# Reading the interface of a minibinder and a DUF4435 protein

Target, a DUF4435 domain-containing protein from Gammaproteobacteria: MERTLFIFEGEKTERLYFKSLERAFFPGEESRLLASFQNDLYELYAQVAEDEDLDLFELIKELNPSANKDEHLKNLRRDQVGQIYLFFDFEPKDDQFTGKNLLNMIRRFDNETELGKLFISYPMIEAIRDIDNLDEFLCRTVAISDCAGAIYKKLSADRGSHLYQDAKKIDKKGWQFLIEANLRKANMLTSGEDALALISDQAPLALAQLINDSPRDPLPVLSAFPIFLADYFGLDVLSSAQRFVK

Starting minibinder, 67 residues: MRPSDRKLTPEERRAATAAHNRAARTATTSMELYNAFEDWLKSQGIPMSNDAIDLFMDLLVEWNAAR

Co-folded model of the target and the binder:
């Protein structure tokens, strides 16, 4: 039995939104494992930089005490896992942050069947709710100074649509809007066109975020889960047909 | 060898740096600098490889620090 491992930076918010998208798109018989790293991207970077042969879920078990209590993770072996997906925040104010470190992480974690595939939320998981309407969203940015956790949580709640703040209430059509909006924005950022082309390679997207210029509101808001959904299911995820292929 | 793995020669690094520095004299945004850098690489038949991107990121940090 082959499993898919989903690794989140945090414990609560990421799981709530992932369970919501799971209800919308994933068949009930798939074997999915959810784990929380409970440290930021740059802690993971430090471990990856030390060890070229890094075993990711042995690392998760070592660094995440609750993983030793989770029956599904406790005795999990790498050969039981076919795919790994990682979801982390951008975190531009971290002392260990450099653009090159971020790009190196994405380059290292670029294949779900090898070390895993890394997706980034800009600036963090709450980006998913930081959308009111498509036209404003395509231009929406956040100042680097506002990317601190509590500050951005309040900002996204205040300016974002209430429709996306309760993960339980986001239905399939709501998720499809979020996918379309984030995918169009990702394409605008990387190619200059608000197209619906798949964004499988995360390095060009991160580069576009890193070269954005402005001392005031430099970071384009973009959510990882919608980009992941498009990558995982293909553009058929936007179809009214209710079939999933994976 | 994949295009993303292509390493710049020392001569290519110097020329790419010179192209960046020419654009930096008049650029007001990072995107103007990136576009000039990418255009120059294309004119030379050089892919925007990981090494080229890493060079640009170093130059961008210096430019941002100087403004």
């Amino acid at each position: 039995m082959e499993r898919t491992l989903f690794i989140f930076e945090g414990e609560k918010t990421e799981r709530l939104y992932f369970k919501s998208l799971e209800r919308a798109f994933f068949p009930g018989e798939e074997s999915r494992l959810l784990a929380s790293f409970q440290n930021d991207l740059y802690e993971l970077y430090a471990q990856v930089a030390e060890d070229e042969d890094l075993d990711l879920f042995e690392l998760i078990k070592e660094l995440n005490p609750s993983a030793n209590k989770d029956e599904h993770l406790k005795n999990l072996r790498r050969d039981q896992v076919g795919q790994i997906y990682l979801f982390f925040d951008f975190e531009p104010k971290d002392d260990q942050f450099t653009g090159k470190n971020l790009l190196n992480m994405i380059r290292r974690f670029d294949n779900e069947t090898e070390l895993g595939k890394l997706f980034i939320s800009y600036p963090m998981i709450e980006a998913i709710r930081d959308i009111d309407n498509l036209d404003e969203f395509l231009c929406r940015t956040v100042a680097i100074s506002d990317c601190a956790g509590a500050i951005y949580k309040k900002l996204s709640a205040d300016r974002g649509s209430h429709l996306y703040q309760d993960a339980k209430k986001i239905d399939k059509k709501g998720w499809q809007f979020l996918i379309e909006a984030n995918l169009r924005k990702a394409n605008m950022l990387t190619s200059g066109e608000d197209a619906l082309a798949l964004i499988s390679d995360q390095a060009p997207l991160a580069l576009a975020q890193l070269i954005n210029d402005s001392p005031r509101d430099p970071l384009p808001v973009l959510s990882a889960f919608p980009i992941f959904l498009a990558d995982y299911f293909g553009l058929d995820v936007l179809s009214s047909a209710q079939r999933f292929v994976k | 060898m994949r295009p993303s793995d292509r390493k710049l020669t020392p001569e290519e690094r110097r020329a790419a740096t010179a192209a960046h520095n020419r654009a930096a004299r008049t650029a007001t945004t990072s995107m103007e600098l990136y576009n000039a850098f990418e255009d120059w690489l294309k004119s030379q038949g050089i892919p925007m490889s990981n090494d080229a991107i890493d060079l640009f990121m170093d130059l961008l940090v210096e430019w941002n620090a100087a403004r």

The target's site has a hydrophobic patch of Leu207, Leu210 and Ile211, bordered by basic Lys100 and Arg107 and acidic Asp213. The starting binder covers the patch with Met31 and Tyr34 of helix 2 and Ile53 and Met57 of helix 3, while polar side chains meet the charges.

All structures and outcomes here are computed, not measured. Each variant is made from and compared with the template, the best design so far. Mutations always refer to the binder.

## The helical face and its flanking loops

Which word fits the predicted binding of the Y34F, N64D variant: stronger or weaker?

Result: Weaker. The binder's Tyr34 rests on target Leu207 and Ile211, and its Asn64 grazes target Asp213. The variant cannot be placed reliably, so the cause is uncertain: it could be the missing hydroxyl, or a new negative charge beside an acid.

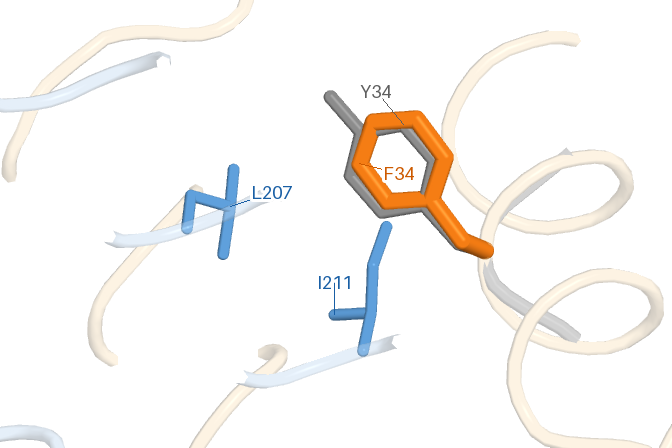
Y34F beside target Leu207 and Ile211, with the old side chain in gray, the new in orange and target residues in blue. Throughout, dashed lines are the polar contacts of just the one model drawn; the discussion ignores those that don't recur across predictions.

Is the T28Y, S30Y variant predicted to bind worse than the template?

Result: Yes, far worse. The binder's loop residue Thr28 has no steady contact, but its Ser30 hydrogen-bonds to target Asp213. No dependable complex emerges with the tyrosines, whose rings may crowd this edge.

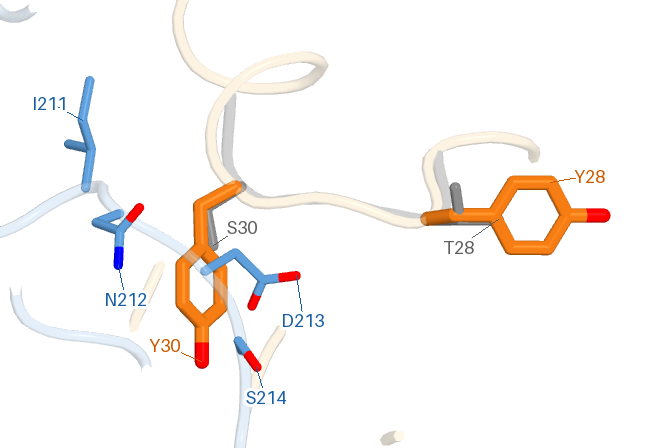
S30Y and T28Y, overlaid on the template's pose, near target Ile211, Asn212 and Asp213.

If F56W and R67N were the only differences from the template, would predicted binding stay the same?

Result: No, it would fall sharply. The binder's Phe56 brushes target Ile211, and its terminal Arg67 forms a salt bridge with target Asp213. The variant's placement is uncertain. The larger ring may fit poorly, and neutral asparagine cannot keep the charge pair.

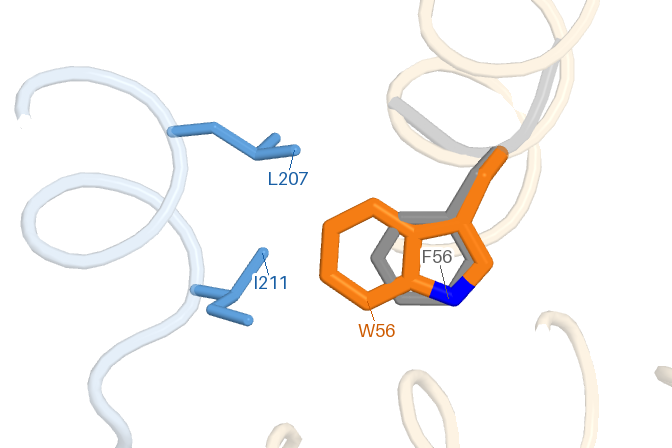
F56W, overlaid on the template's pose, beside target Leu207 and Ile211.

In predicted binding, is the Y34R, F56R variant an improvement or a regression?

Result: A large regression. Two aromatic binder residues facing the hydrophobic patch become charged, and no convincing arrangement remains. Burying charge against target Leu207 and Ile211 is probably costly.

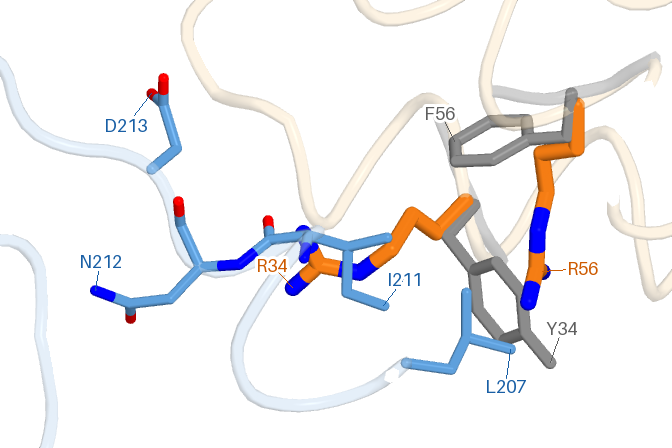
Y34R and F56R, overlaid on the template's pose, near target Leu207, Ile211 and Asp213.

Is L60P harmful or helpful to the modelled complex?

Result: Very harmful. The binder's Leu60 only skims target Leu210 and Ile211, yet the variant has no reliable placement. Proline lacks the backbone hydrogen that a helix needs, so it likely distorts helix 3.

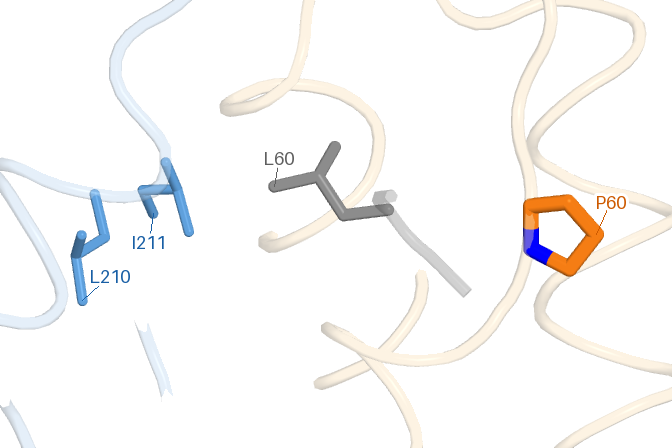
L60P, overlaid on the template's pose, beside target Leu210 and Ile211.

Should we expect stronger or weaker binding from T29N with D58A?

Result: Much weaker, by prediction. The binder's loop residue Thr29 lightly touches target Asp213, while its Asp58 pairs with target Lys100. Alanine cannot make that salt bridge, a plausible cost, but with two mutations and an uncertain complex the blame stays open.

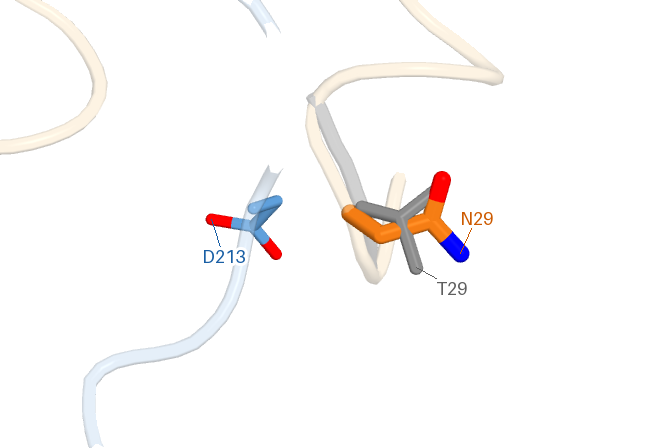
T29N, overlaid on the template's pose, beside target Asp213.

Does the S30L, F56Y, M57L, L60K variant have worse predicted binding than the template?

Result: Yes, much worse. Leucine cannot supply the binder's Ser30 hydroxyl to target Asp213. Binder Met57, which lies against target Lys100 and Leu210, becomes branched, while positions 56 and 60 bring a hydroxyl and a charge toward target Ile211. With no trustworthy pose, any of these could be responsible.

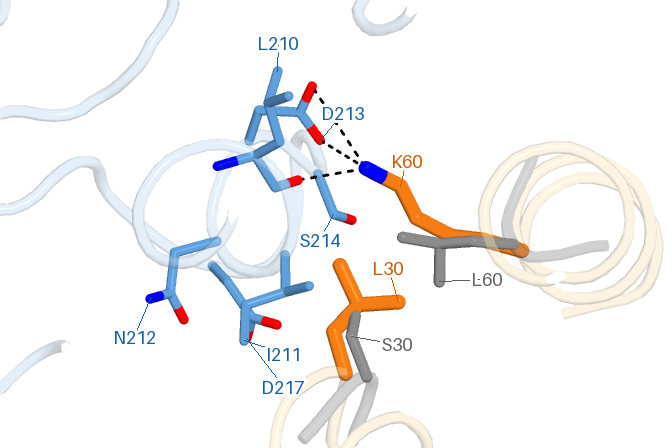
S30L and L60K near target Leu210, Ile211 and Asp213.

With only D58I and R67E changed, would computed binding hold steady?

Result: No, it would drop steeply. Binder Asp58 and Arg67 form salt bridges with target Lys100 and Asp213, respectively, and neither replacement can do so. The variant finds no clear position, and its glutamate may also repel the target's aspartate.

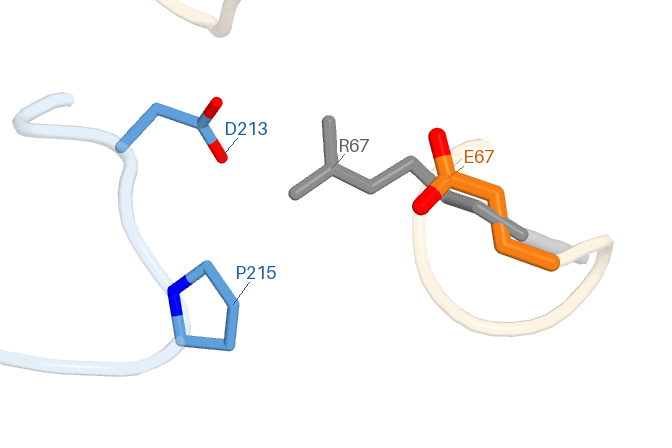
R67E, overlaid on the template's pose, near target Asp213 and Pro215.

## Helix 3 and its neighbor

Is V61D an improvement or a regression in predicted binding?

Result: A large improvement, and this variant becomes the template. Neither valine nor aspartate at this helix 3 position steadily touches the target, so direct contacts do not explain it. Elsewhere, binder Met31 gains a backbone-to-backbone hydrogen bond with target Ile211, and binder Asp58 settles against target Lys100. An acid may simply suit this surface better than a hydrophobic group.

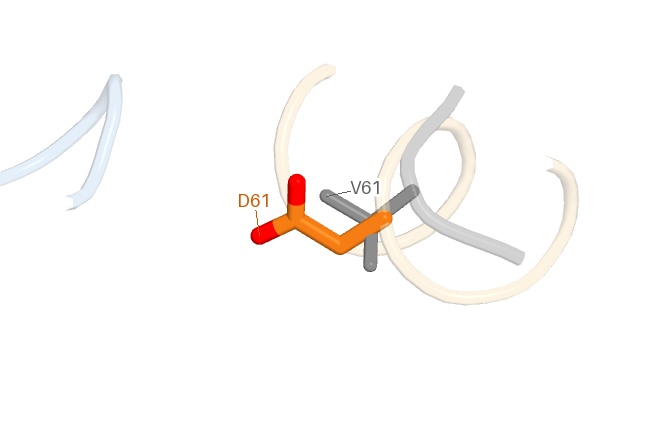
V61D, with no target residue close enough to be drawn.

Do M31R, L33V, Y34H and W40E together harm or help the modelled complex?

Result: They harm it. The pose shifts. Binder Arg31 and His34 still touch target Ile211, but position 31 loses its backbone hydrogen bond and position 34 leaves target Leu207. Packing against target Lys100 also diminishes, despite new contacts with target Leu103, Arg107 and Asp213. Binder positions 33 and 40 make no steady contact before or after, though changing them might disturb the fold.

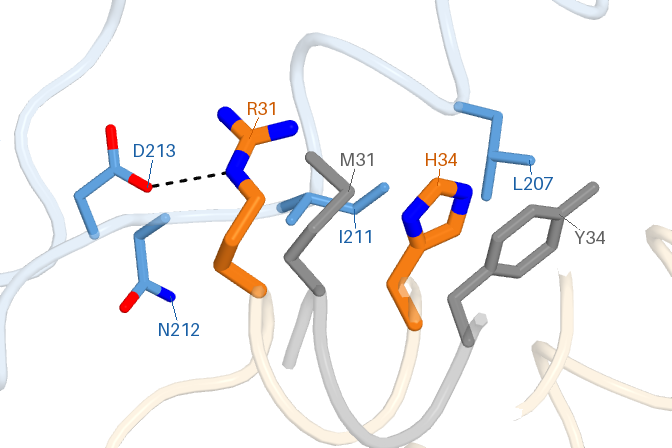
M31R and Y34H near target Leu207, Ile211 and Asn212.

Stronger or weaker: how is the D54T variant predicted to bind?

Result: Much weaker. Binder Asp54 forms a salt bridge with target Arg107 and leans on target Lys100. With neutral threonine, no reliable complex appears. This single mutation suggests that negative charge matters between these basic residues.

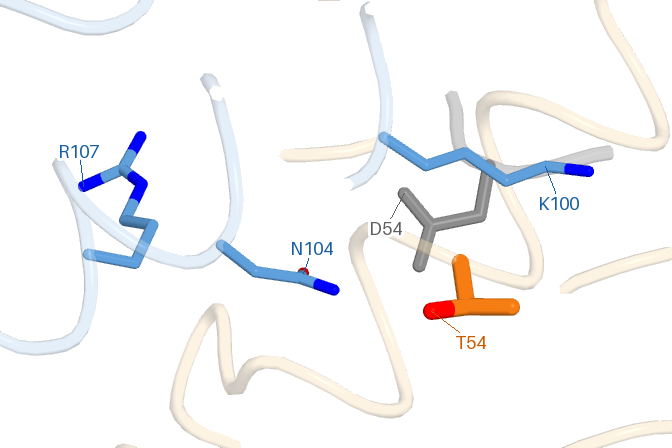
D54T among target Lys100, Asn104 and Arg107.

Is the M31R, N64R variant expected to bind worse than the template?

Result: No, it is predicted to bind better, and it becomes the template. Binder Arg31 keeps methionine's packing against target Ile211 but loses the backbone hydrogen bond. Binder position 64, which only grazed target Ser214, now hydrogen-bonds to the backbone of target Leu210. Arginine's reach may help, although neither mutation is tested alone.

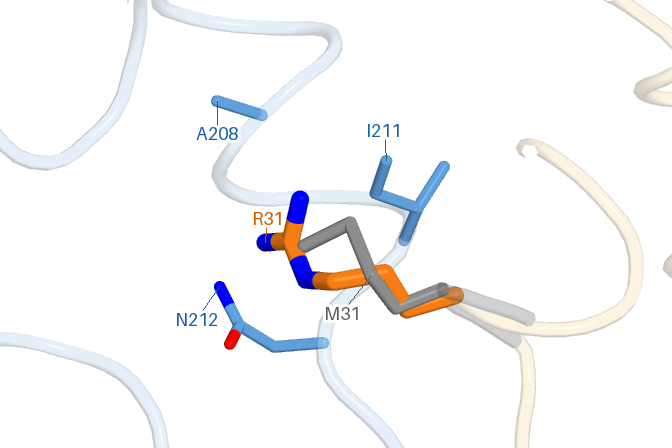
M31R beside target Ala208, Ile211 and Asn212.

If N50Q were the only difference, would predicted binding remain the same?

Result: No, it would decrease. Binder Asn50, on helix 3, both touches and hydrogen-bonds to target Arg107. Glutamine keeps only the packing, probably because its extra methylene carries the amide out of position.

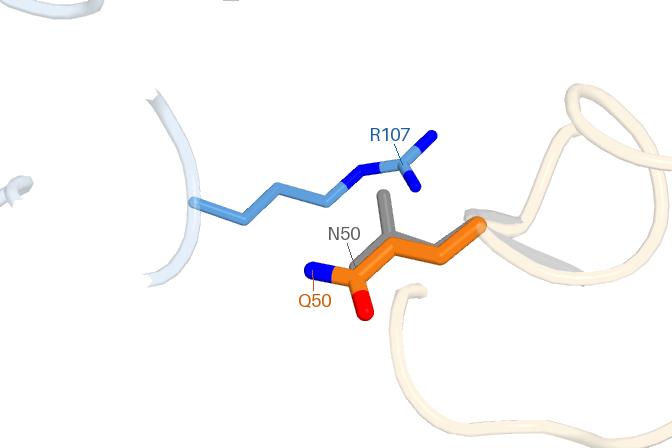
N50Q beside target Arg107.

## Along helix 2

For computed binding, is A15E with Y34H an improvement or a regression?

Result: Neither; it performs on par, and the template stays. Binder position 15, on helix 1, has no steady contact either way. Binder His34 keeps tyrosine's contacts with target Leu207 and Ile211 and adds Ala208. New interactions elsewhere with target Asp110, Thr190 and the Ala208 backbone may offset lost packing on target Lys100 and the loss of binder Arg64's hydrogen bond.

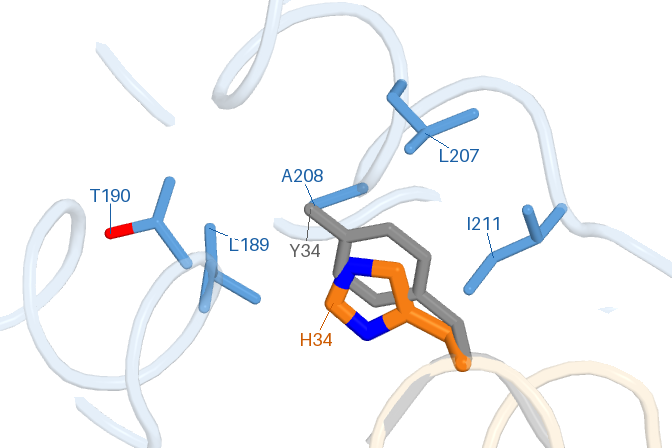
Y34H, with the template overlaid on the variant's pose, near target Leu207, Ala208 and Ile211.

Is S30Y alone harmful or helpful to the predicted complex?

Result: Harmful. Binder Ser30 touches target Ile211 and hydrogen-bonds to target Asp213 through both backbone and side chain. Tyrosine touches both residues without those bonds, and binder Arg64 loses its bond to target Leu210. The bulky ring may unsettle this corner.

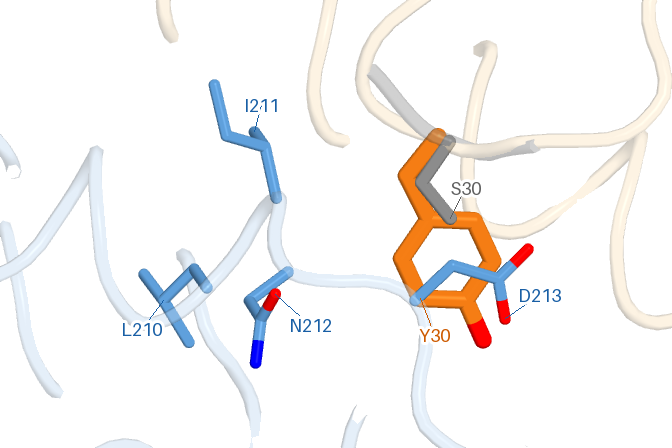
S30Y near target Leu210, Ile211 and Asp213.

Which describes the S30A variant's predicted binding, stronger or weaker?

Result: Neither; it is about equal, and the template keeps serine. Like tyrosine, alanine rests on target Ile211 and Asp213 without the hydrogen bonds. Those bonds therefore seem dispensable, which points to size as tyrosine's problem.

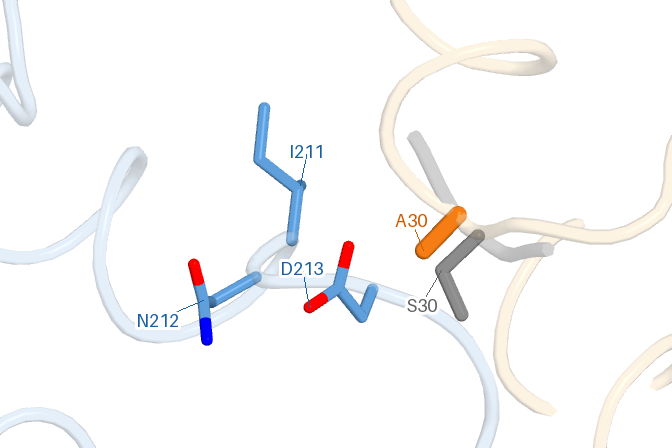
S30A beside target Ile211, Asn212 and Asp213.

Is the Y34H, E38R, I46L, D61E variant predicted to bind worse than the template?

Result: No, far better, and all four mutations are kept. Binder His34 again adds target Ala208 to its contacts. Where binder Glu38 had no steady partner, Arg38 hydrogen-bonds to the backbone of target Leu189 and lies along Thr190 and Ser191. Binder positions 46, in a loop, and 61 remain without steady contacts.

The pose shifts, giving up some packing on target Lys100 and Ile211. Binder Arg2 now pairs with target Asp110, and binder Arg31 and Lys42 bond to the backbones of target Ala208 and Ser191, respectively. A long hydrogen-bond donor at position 38 plausibly widens the interface, but its contribution is not isolated.

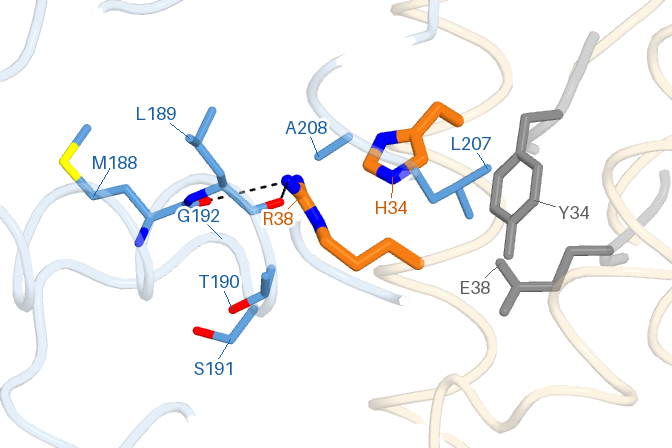
Y34H and E38R near target Leu189, Thr190, Ser191, Leu207 and Ala208.

## The whole interface

The best design overall carries M31R, Y34H, E38R, I46L, V61E and N64R, and is predicted to bind far better than the start.

Its sequence: MRPSDRKLTPEERRAATAAHNRAARTATTSRELHNAFRDWLKSQGLPMSNDAIDLFMDLLEEWRAAR

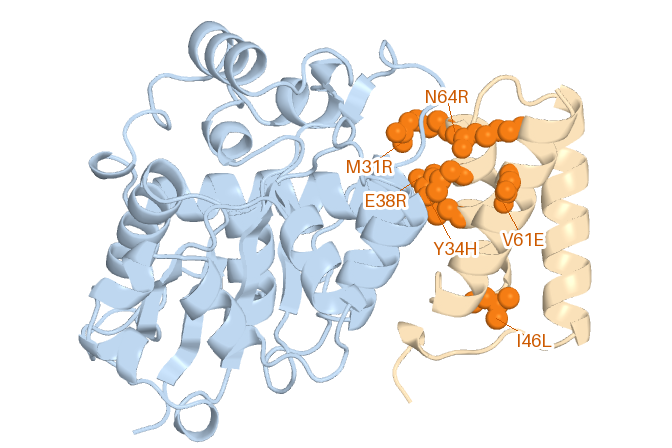
The final complex, with the target in pale blue, the binder in pale orange and side chains that differ from the start as orange spheres.

The predictions favor an uncharged center, with binder His34, Met48, Ile53, Phe56 and Met57 covering the hydrophobic surface around target Leu207. Tyrosine also serves at position 34. Facing target Arg107, they favor a short amide at binder position 50 and an acid at 54. Position 30 suits a small residue, serine or alanine. At 61, aspartate beats valine without a steady contact, and the best design keeps an acid there.

Around the rim, the favored design uses long, basic side chains. Binder Arg31, Arg38, Lys42 and Arg64 all hydrogen-bond to the target's backbone, and binder Arg2, Lys42 and Arg64 pair with target Asp110, Glu193 and Asp213, respectively.

Single mutations argue against a bulky ring at binder position 30, a longer amide at 50, loss of the acid at 54 and proline at 60. Combined mutations warn, less specifically, against putting charges at 34, 56 or 60, and against removing the charges that meet target Lys100 and Asp213.